# Designing a minibinder for a DUF3143 domain-containing protein from Pseudanabaena

Target sequence: MHLPSSDTPLYNHPLPAIESWLQNQGCKQDKNNVSSWYVRRNGWEAEISMDIEEIRVRYINAIAGNKDIQRVFPYSLSRRDIEDAIFTGP

Starting binder: SIEELKRAFLQFVTGGEYIAELAEHVGNLIKEYAKLSEEARKEAEKLLKMMGEFVSVYDFLSEEEREKYRKKLRKQAKKLIKAIERALQ

Predicted complex (target, then binder):
């Protein structure tokens, strides 16, 4: 999928482009919940949810005591900013 | 499912020049969910009206004006989603 430039706000990406971008980052779409994506990296893992007004990221077991960290990003951010924020990790 | 409705709506609101074609698909899903309750019907009617207006004016709007419409659409879609969730509890 051709992606808009990385300076483009995410709300100006067609949804297939957003989904291709997530696949290129190594995320796997949940077959039972198409808005939910999972990624595993060295030292952390996360669920990324494409919600109506925002992107929600849940870093699984990111805090001692098996507690999650949740972050929320507006679609008005550029793809570069969102990519940096999510995939740097908790 | 509600998640399929969310995805169809996101595809519509980000669809650019293809919003008219995408409106038909998401509109059909909205109409199906509107049957779940009076609250869902009310919110669905508002959302469908706003979607039709957006499609009709889209080519004549600046990108700033388009984004203002998208924010209103997203707020209304969230109200519909909450009504659907309440109806399914």
């Amino acid at each position: 999928m051709h992606l808009p430039s990385s300076d483009t706000p995410l709300y100006n990406h067609p949804l297939p482009a957003i989904e291709s971008w997530l696949q290129n980052q190594g995320c796997k779409q949940d077959k039972n919940n198409v808005s939910s994506w999972y990624v595993r990296r060295n030292g952390w893992e996360a669920e990324i949810s494409m919600d109506i007004e925002e992107i929600r990221v849940r870093y699984i077991n990111a805090i001692a005591g098996n507690k999650d960290i949740q972050r929320v990003f507006p679609y008005s951010l550029s793809r570069r900013d969102i990519e940096d924020a999510i995939f740097t990790g908790p | 499912s509600i998640e399929e409705l969310k995805r169809a709506f996101l595809q519509f609101v980000t669809g650019g020049e293809y919003i008219a074609e995408l409106a038909e698909h998401v509109g059909n899903l909205i109409k199906e969910y509107a049957k779940l309750s009076e609250e869902a019907r009310k919110e669905a009617e508002k959302l469908l009206k706003m979607m039709g207006e957006f499609v009709s004016v889209y080519d004549f709007l600046s990108e700033e004006e388009r984004e203002k419409y998208r924010k209103k659409l997203r707020k209304q879609a969230k109200k519909l989603i909450k009504a659907i969730e309440r109806a399914l509890q």

Every structure and binding outcome here comes from computation, not measurement.

## Round 1: G16K + E63D

The binder's G16 lies in a loop and E63 in helix 4; the starting design has no reliable pose to show their contacts. Is G16K + E63D predicted to improve on it?

Yes, and it becomes the incumbent. K16 hydrogen-bonds to target N12, while D63 makes no lasting contact. Lysine's long polar side chain may supply an anchor that glycine cannot, though neither swap is tested alone.

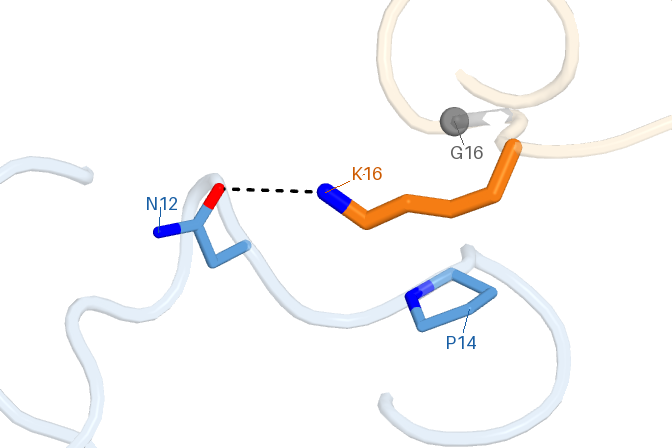
G16K beside target N12 and P14, with the old side chain in gray, the new in orange and target residues in blue. Dashes in these pictures mark polar contacts in a single prediction; some don't hold up in repeat predictions, and the text doesn't count them.

## Round 2: K78I

In helix 4, K78 rests against target E53 and forms a salt bridge with it. Would K78I make the binder better?

Probably not; it looks far worse. The model can no longer place the binder reliably. Isoleucine cannot pair with glutamate, and this incumbent may depend on that bridge.

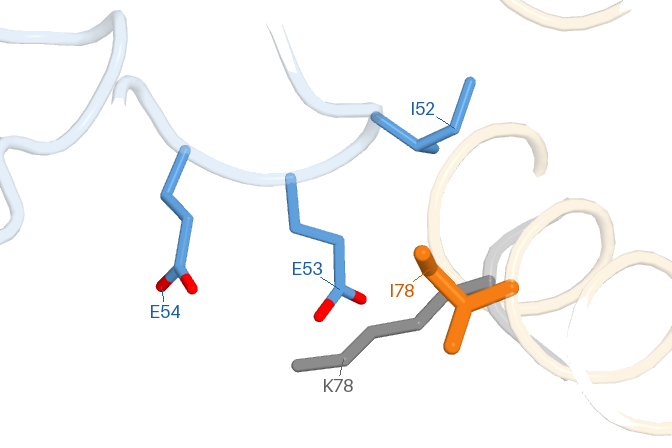
K78I near target I52, E53 and E54.

## Round 3: Q11R + A44G

Q11 in helix 1 leans on target L15, while A44 in helix 3 has no regular target partner. What binding outcome is expected from Q11R + A44G?

Likely a severe impairment, with no trustworthy pose. Glycine tends to destabilize helices, but either swap could be responsible.

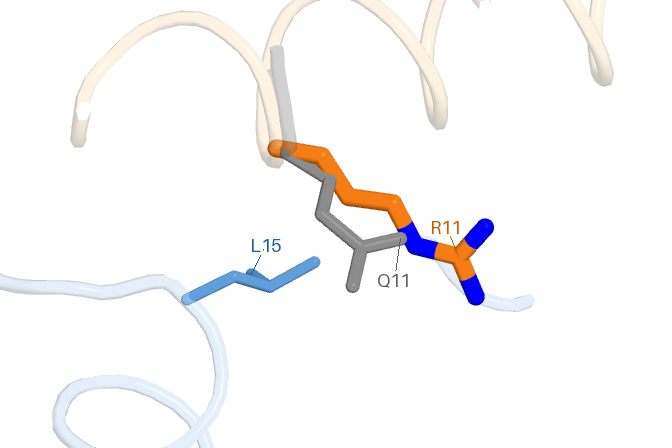
Q11R near target L15.

## Round 4: E3Q + R7E

In helix 1, E3 touches target N33 and hydrogen-bonds to target S35. R7 lies against target L15 and V34 and forms a salt bridge with target E19. Would E3Q + R7E likely compromise the binder's hold?

Yes, likely badly. No dependable pose remains. Reversing the charge that faces target E19 is a plausible cause, though E3Q may contribute.

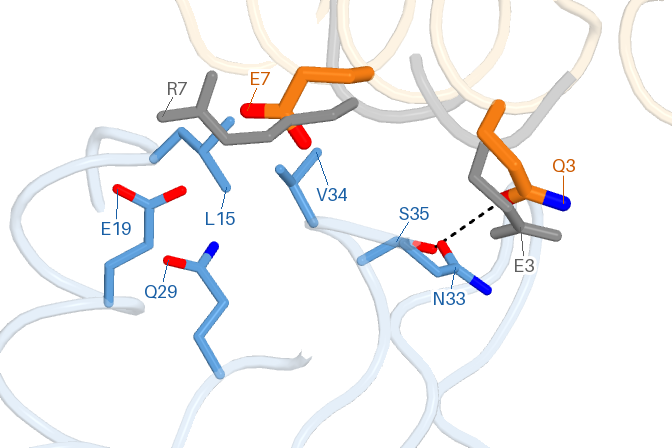
E3Q + R7E near target L15, E19, Q29, N33, V34 and S35.

## Round 5: V26L + Y58F

Neither V26 in helix 2 nor Y58 in helix 3 consistently touches the target. Is V26L + Y58F predicted to beat the incumbent?

No, they are roughly equal, so the incumbent stays. Both new residues remain off the interface. Binder L10 gains packing on target Y75 while K16 loses its hydrogen bond to target N12, changes that may offset each other.

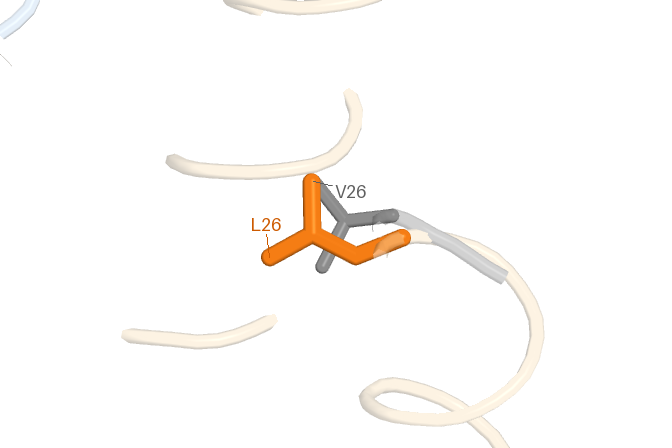
V26L, with no target residue close enough to draw.

## Round 6: V13T + Y58F

V13 in helix 1, like Y58, has no steady target contact. Would V13T + Y58F make the binder better?

Probably, yes, and both swaps are kept. T13 grazes target Y11, F58 stays clear, and L10 again meets target Y75. The binder's G15 gains backbone-to-backbone hydrogen bonds with target Y11 and H13, while K6 loses a salt bridge to target D51 and T14 loses contacts with target P14 and L15. Since Y58F brought no gain alongside V26L, T13 may be helping the neighboring loop settle.

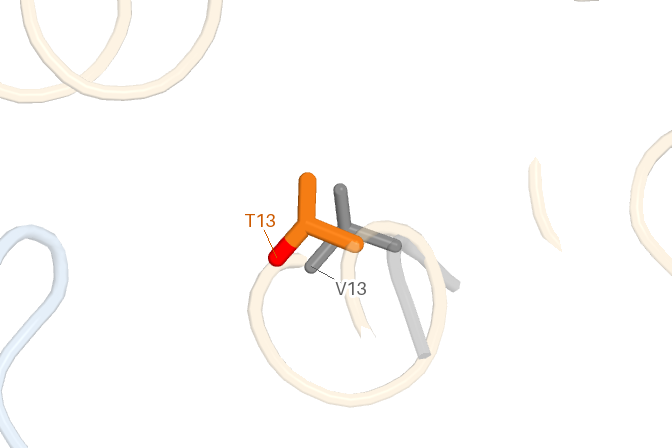
V13T, with no target residue within drawing range.

## Round 7: K6I + F9M + K16H

K6 and F9 in helix 1 both press on target I52, and loop residue K16 rests on target N12. How is K6I + F9M + K16H expected to compare with the incumbent?

Likely worse. M9 keeps its contact, but I6 only brushes target S35, M50 and I52, and H16 hardly reaches target N12. Binder L10 and K78 gain packing on target I52, while E3, D63 and R70 lose hydrogen bonds. Those polar losses may outweigh the new packing.

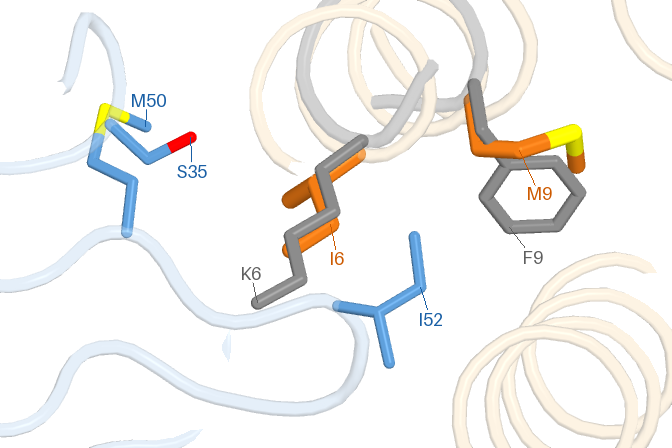
K6I + F9M near target S35, M50 and I52.

## Round 8: Q11R + A44G

This pair returns on the newer incumbent, where Q11 still touches target L15 and A44 has no target partner. Would it likely weaken the hold?

Yes, likely by a lot. The pose again becomes unreliable, and repeating the pair cannot separate its two swaps.

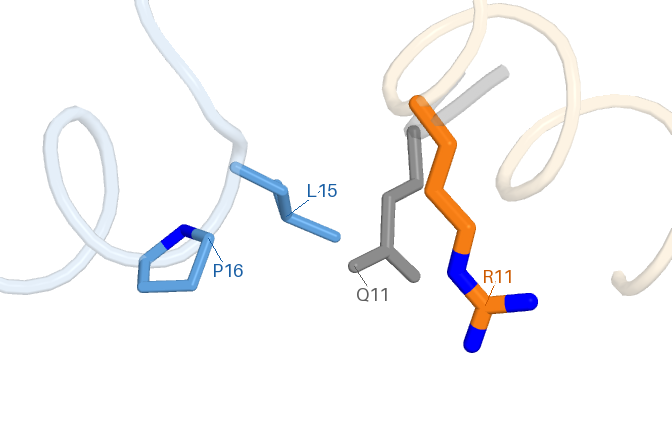
Q11R near target L15 and P16.

## Round 9: Y18G + L22K + I81V

Y18 in the loop and L22 in helix 2 make no lasting target contact, while I81 in helix 4 packs against target I52. Is Y18G + L22K + I81V a predicted improvement?

Yes, and all three carry forward. The smaller V81 still reaches target I52, G18 and K22 stay off the interface, and R70 loses its hydrogen bond to the backbone of target Y11. These contacts do not explain the gain.

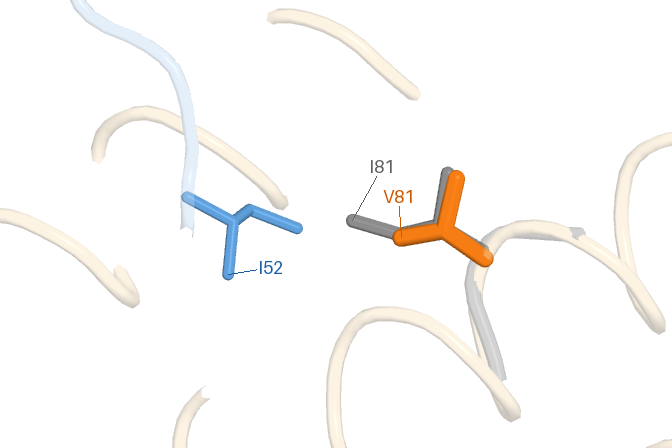
I81V beside target I52.

## Round 10: L10Q + R70Y

L10 in helix 1 nestles against target L15, M50 and Y75, while R70 in helix 4 skims target Y11 and N12. Would L10Q + R70Y make the binder better?

Probably not; it looks worse. Q10 still touches target L15 and hydrogen-bonds to target Y75 and the backbone of M50 and D51. Y70 packs on target Y11. Other contacts appear, but binder K16 and D63 let go of target N12, and E3 of target S35. Burying a polar amide in a hydrophobic patch may cost more than its hydrogen bonds repay, though R70Y could share the blame.

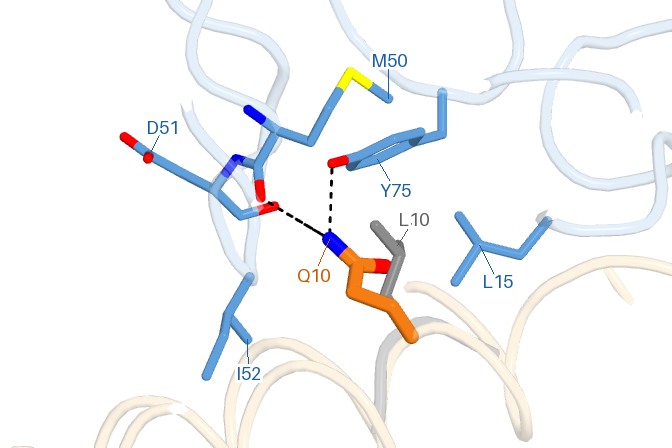
L10Q among target L15, M50, D51, I52 and Y75.

## Round 11: E3R + F9D

E3 contacts target N33 and S35, and F9 lies against target I52. What is the expected effect of E3R + F9D on binding?

Likely a large loss, with no credible pose. Aspartate is a poor partner for hydrophobic isoleucine, and arginine cannot accept a hydrogen bond as glutamate does. Either could matter.

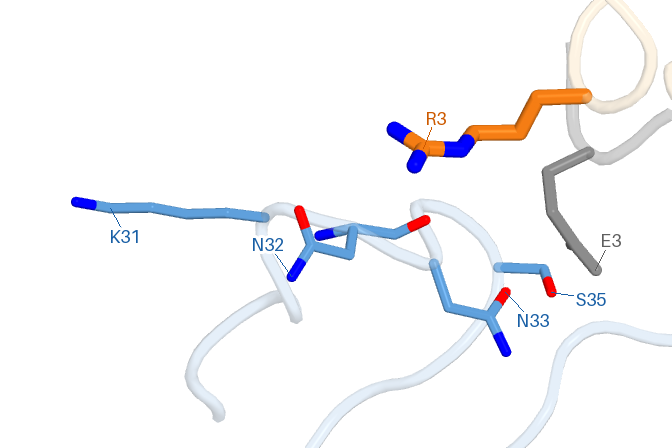
E3R near target K31, N32, N33 and S35, with the variant laid onto the earlier design's pose.

## Round 12: R7E + A77V

R7 pairs with target E19 and rests on target L15 and V34, while A77 in helix 4 touches target I52. Would R7E + A77V likely loosen the hold?

Yes, likely sharply. E7 still touches target V34 but puts a negative charge beside target E19. V77 contacts target I52, while V81 loses that contact and E3 loses its bond to target S35. Both variants containing R7E fare badly, which points toward charge repulsion.

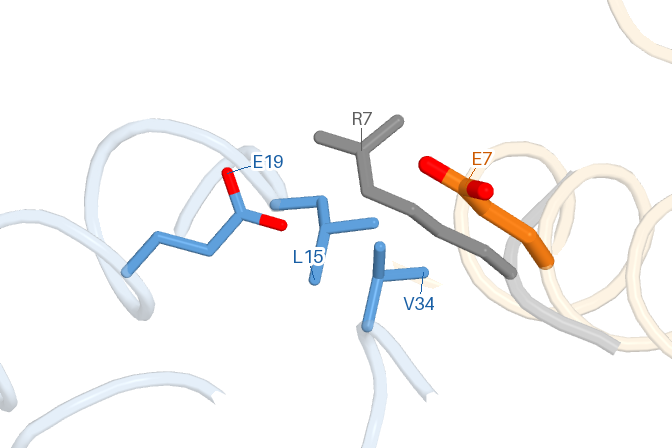
R7E near target L15, E19 and V34.

## Round 13: Q11R + Y33H

Q11 sits against target L15, and Y33 in helix 2 has no steady target partner. Is Q11R + Y33H predicted to outdo the incumbent?

Yes, and it takes over. R11 packs on target L15 and H33 stays off the interface, so the contacts offer no clear reason. Arginine's acceptance here casts suspicion on A44G in rounds 3 and 8, although the surrounding sequence has also changed.

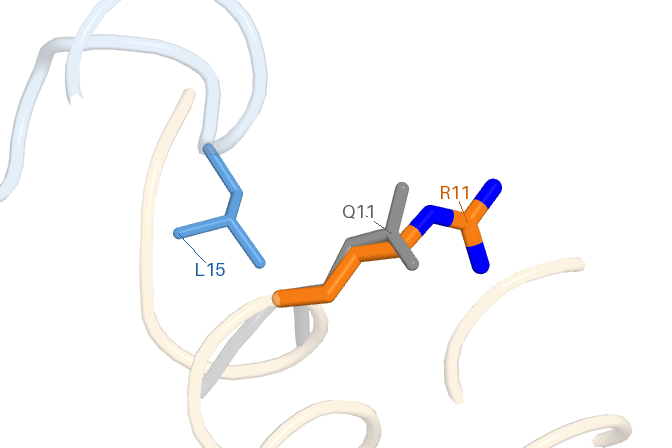
Q11R beside target L15.

## Round 14: R11A + D63Q

R11 leans on target L15, and D63 now hydrogen-bonds to target N12. Would R11A + D63Q make the binder better?

Probably not; it looks much worse. Yet A11 and Q63 keep those same contacts, and K78 gains packing on target E53. The contacts leave the drop unexplained, though alanine's smaller surface or the lost charges might matter.

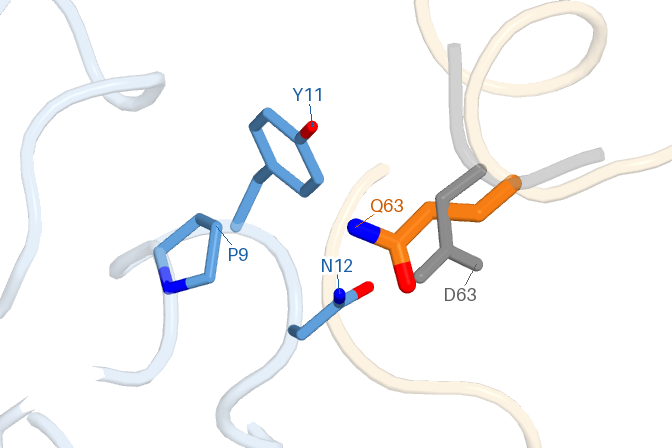
D63Q near target P9, Y11 and N12.

## Round 15: D63M

Here the swap is D63M alone, at the aspartate that bonds to target N12. How is binding expected to change?

It is likely impaired. M63 packs against target Y11 and N12, but the hydrogen bond is gone. With round 14, this suggests that the site prefers a short, charged acceptor to a longer neutral side chain.

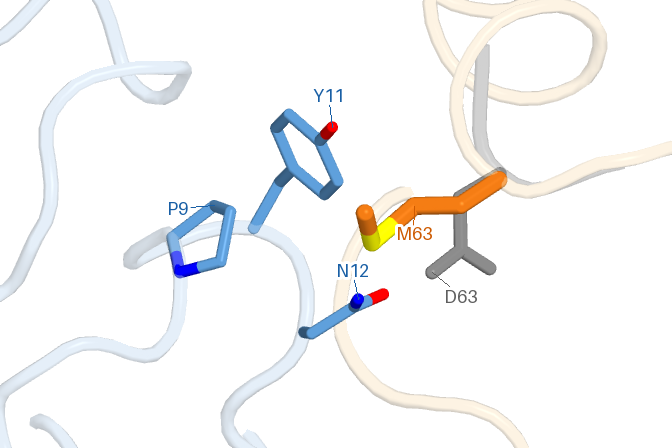
D63M near target P9, Y11 and N12.

## Round 16: K78V

In this incumbent, K78 sits close to target R56, another positive charge. Would K78V likely compromise the hold?

Unlikely; the hold would probably tighten, and the swap is kept. V78 packs on target I52 and E53, apparently trading repulsion for a snug fit. Why did the similar K78I fare so badly? That swap removed a salt bridge this incumbent lacks, so context may decide, though valine's smaller size could also help.

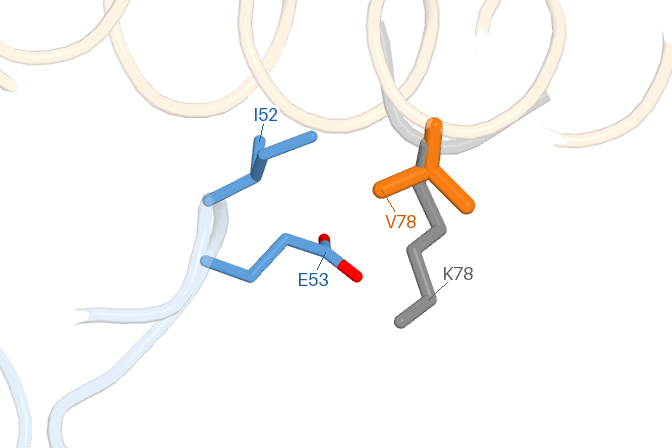
K78V beside target I52 and E53.

## Round 17: E3Y + D63T + R70L

E3 rests on target N33, D63 bonds to target N12, and R70 lightly touches target Y11 and N12. Is E3Y + D63T + R70L a predicted improvement?

No, a long step backward. Y3 keeps the contact with target N33, but T63 and L70 only graze target Y11. Binder L10 and A77 gain packing on target M50 and I52, respectively. Losing the bond to target N12 is one plausible cause among the three swaps.

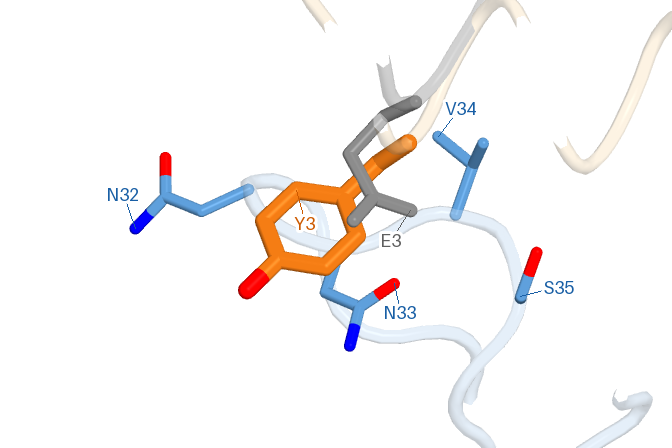
E3Y near target N32, N33, V34 and S35.

## The final design

The best design comes from round 16. It carries Q11R + V13T + G16K + Y18G + L22K + Y33H + Y58F + E63D + K78V + I81V, has a confidently modelled interface, and is predicted to bind far better than the start.

Final binder: SIEELKRAFLRFTTGKEGIAEKAEHVGNLIKEHAKLSEEARKEAEKLLKMMGEFVSVFDFLSDEEREKYRKKLRKQAVKLVKAIERALQ

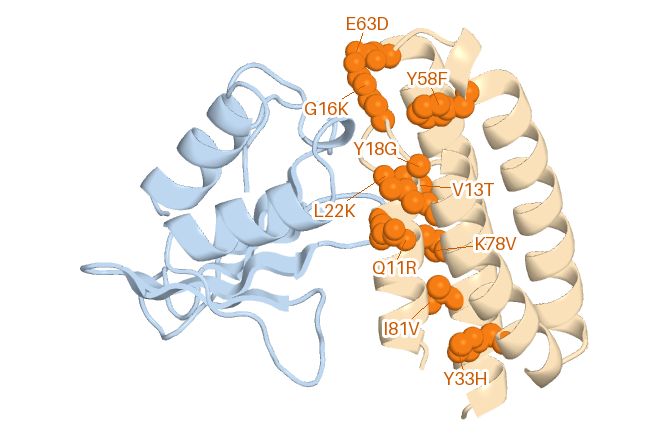
The final complex, with the target in pale blue, the binder in pale orange and side chains that differ from the start as orange spheres.

## What this target wants

Along helix 1, the predictions favor a positive R7 facing target E19, hydrophobic F9 and L10 against target I52, L15 and Y75, and R11 over target L15. E3 rests on target N33, and every variant replacing it fares poorly, though always alongside other swaps.

Around target Y11 and N12, they favor a loop whose G15 backbone bonds to target Y11 and H13, flanked by T14 and K16, with helix 4 supplying E67 and a short, acidic D63. Farther along that helix, small hydrophobic V78 and V81 pack on target I52, while R74 lies against target I52 and E53, and K75 forms a salt bridge with the latter.

The predictions argue against an acid at binder position 7, polar residues at 9 or 10, neutral replacements for D63 and glycine at 44. Most of these warnings rest on combined swaps, and position 78 suggests that a similar swap can fare very differently once its surroundings change.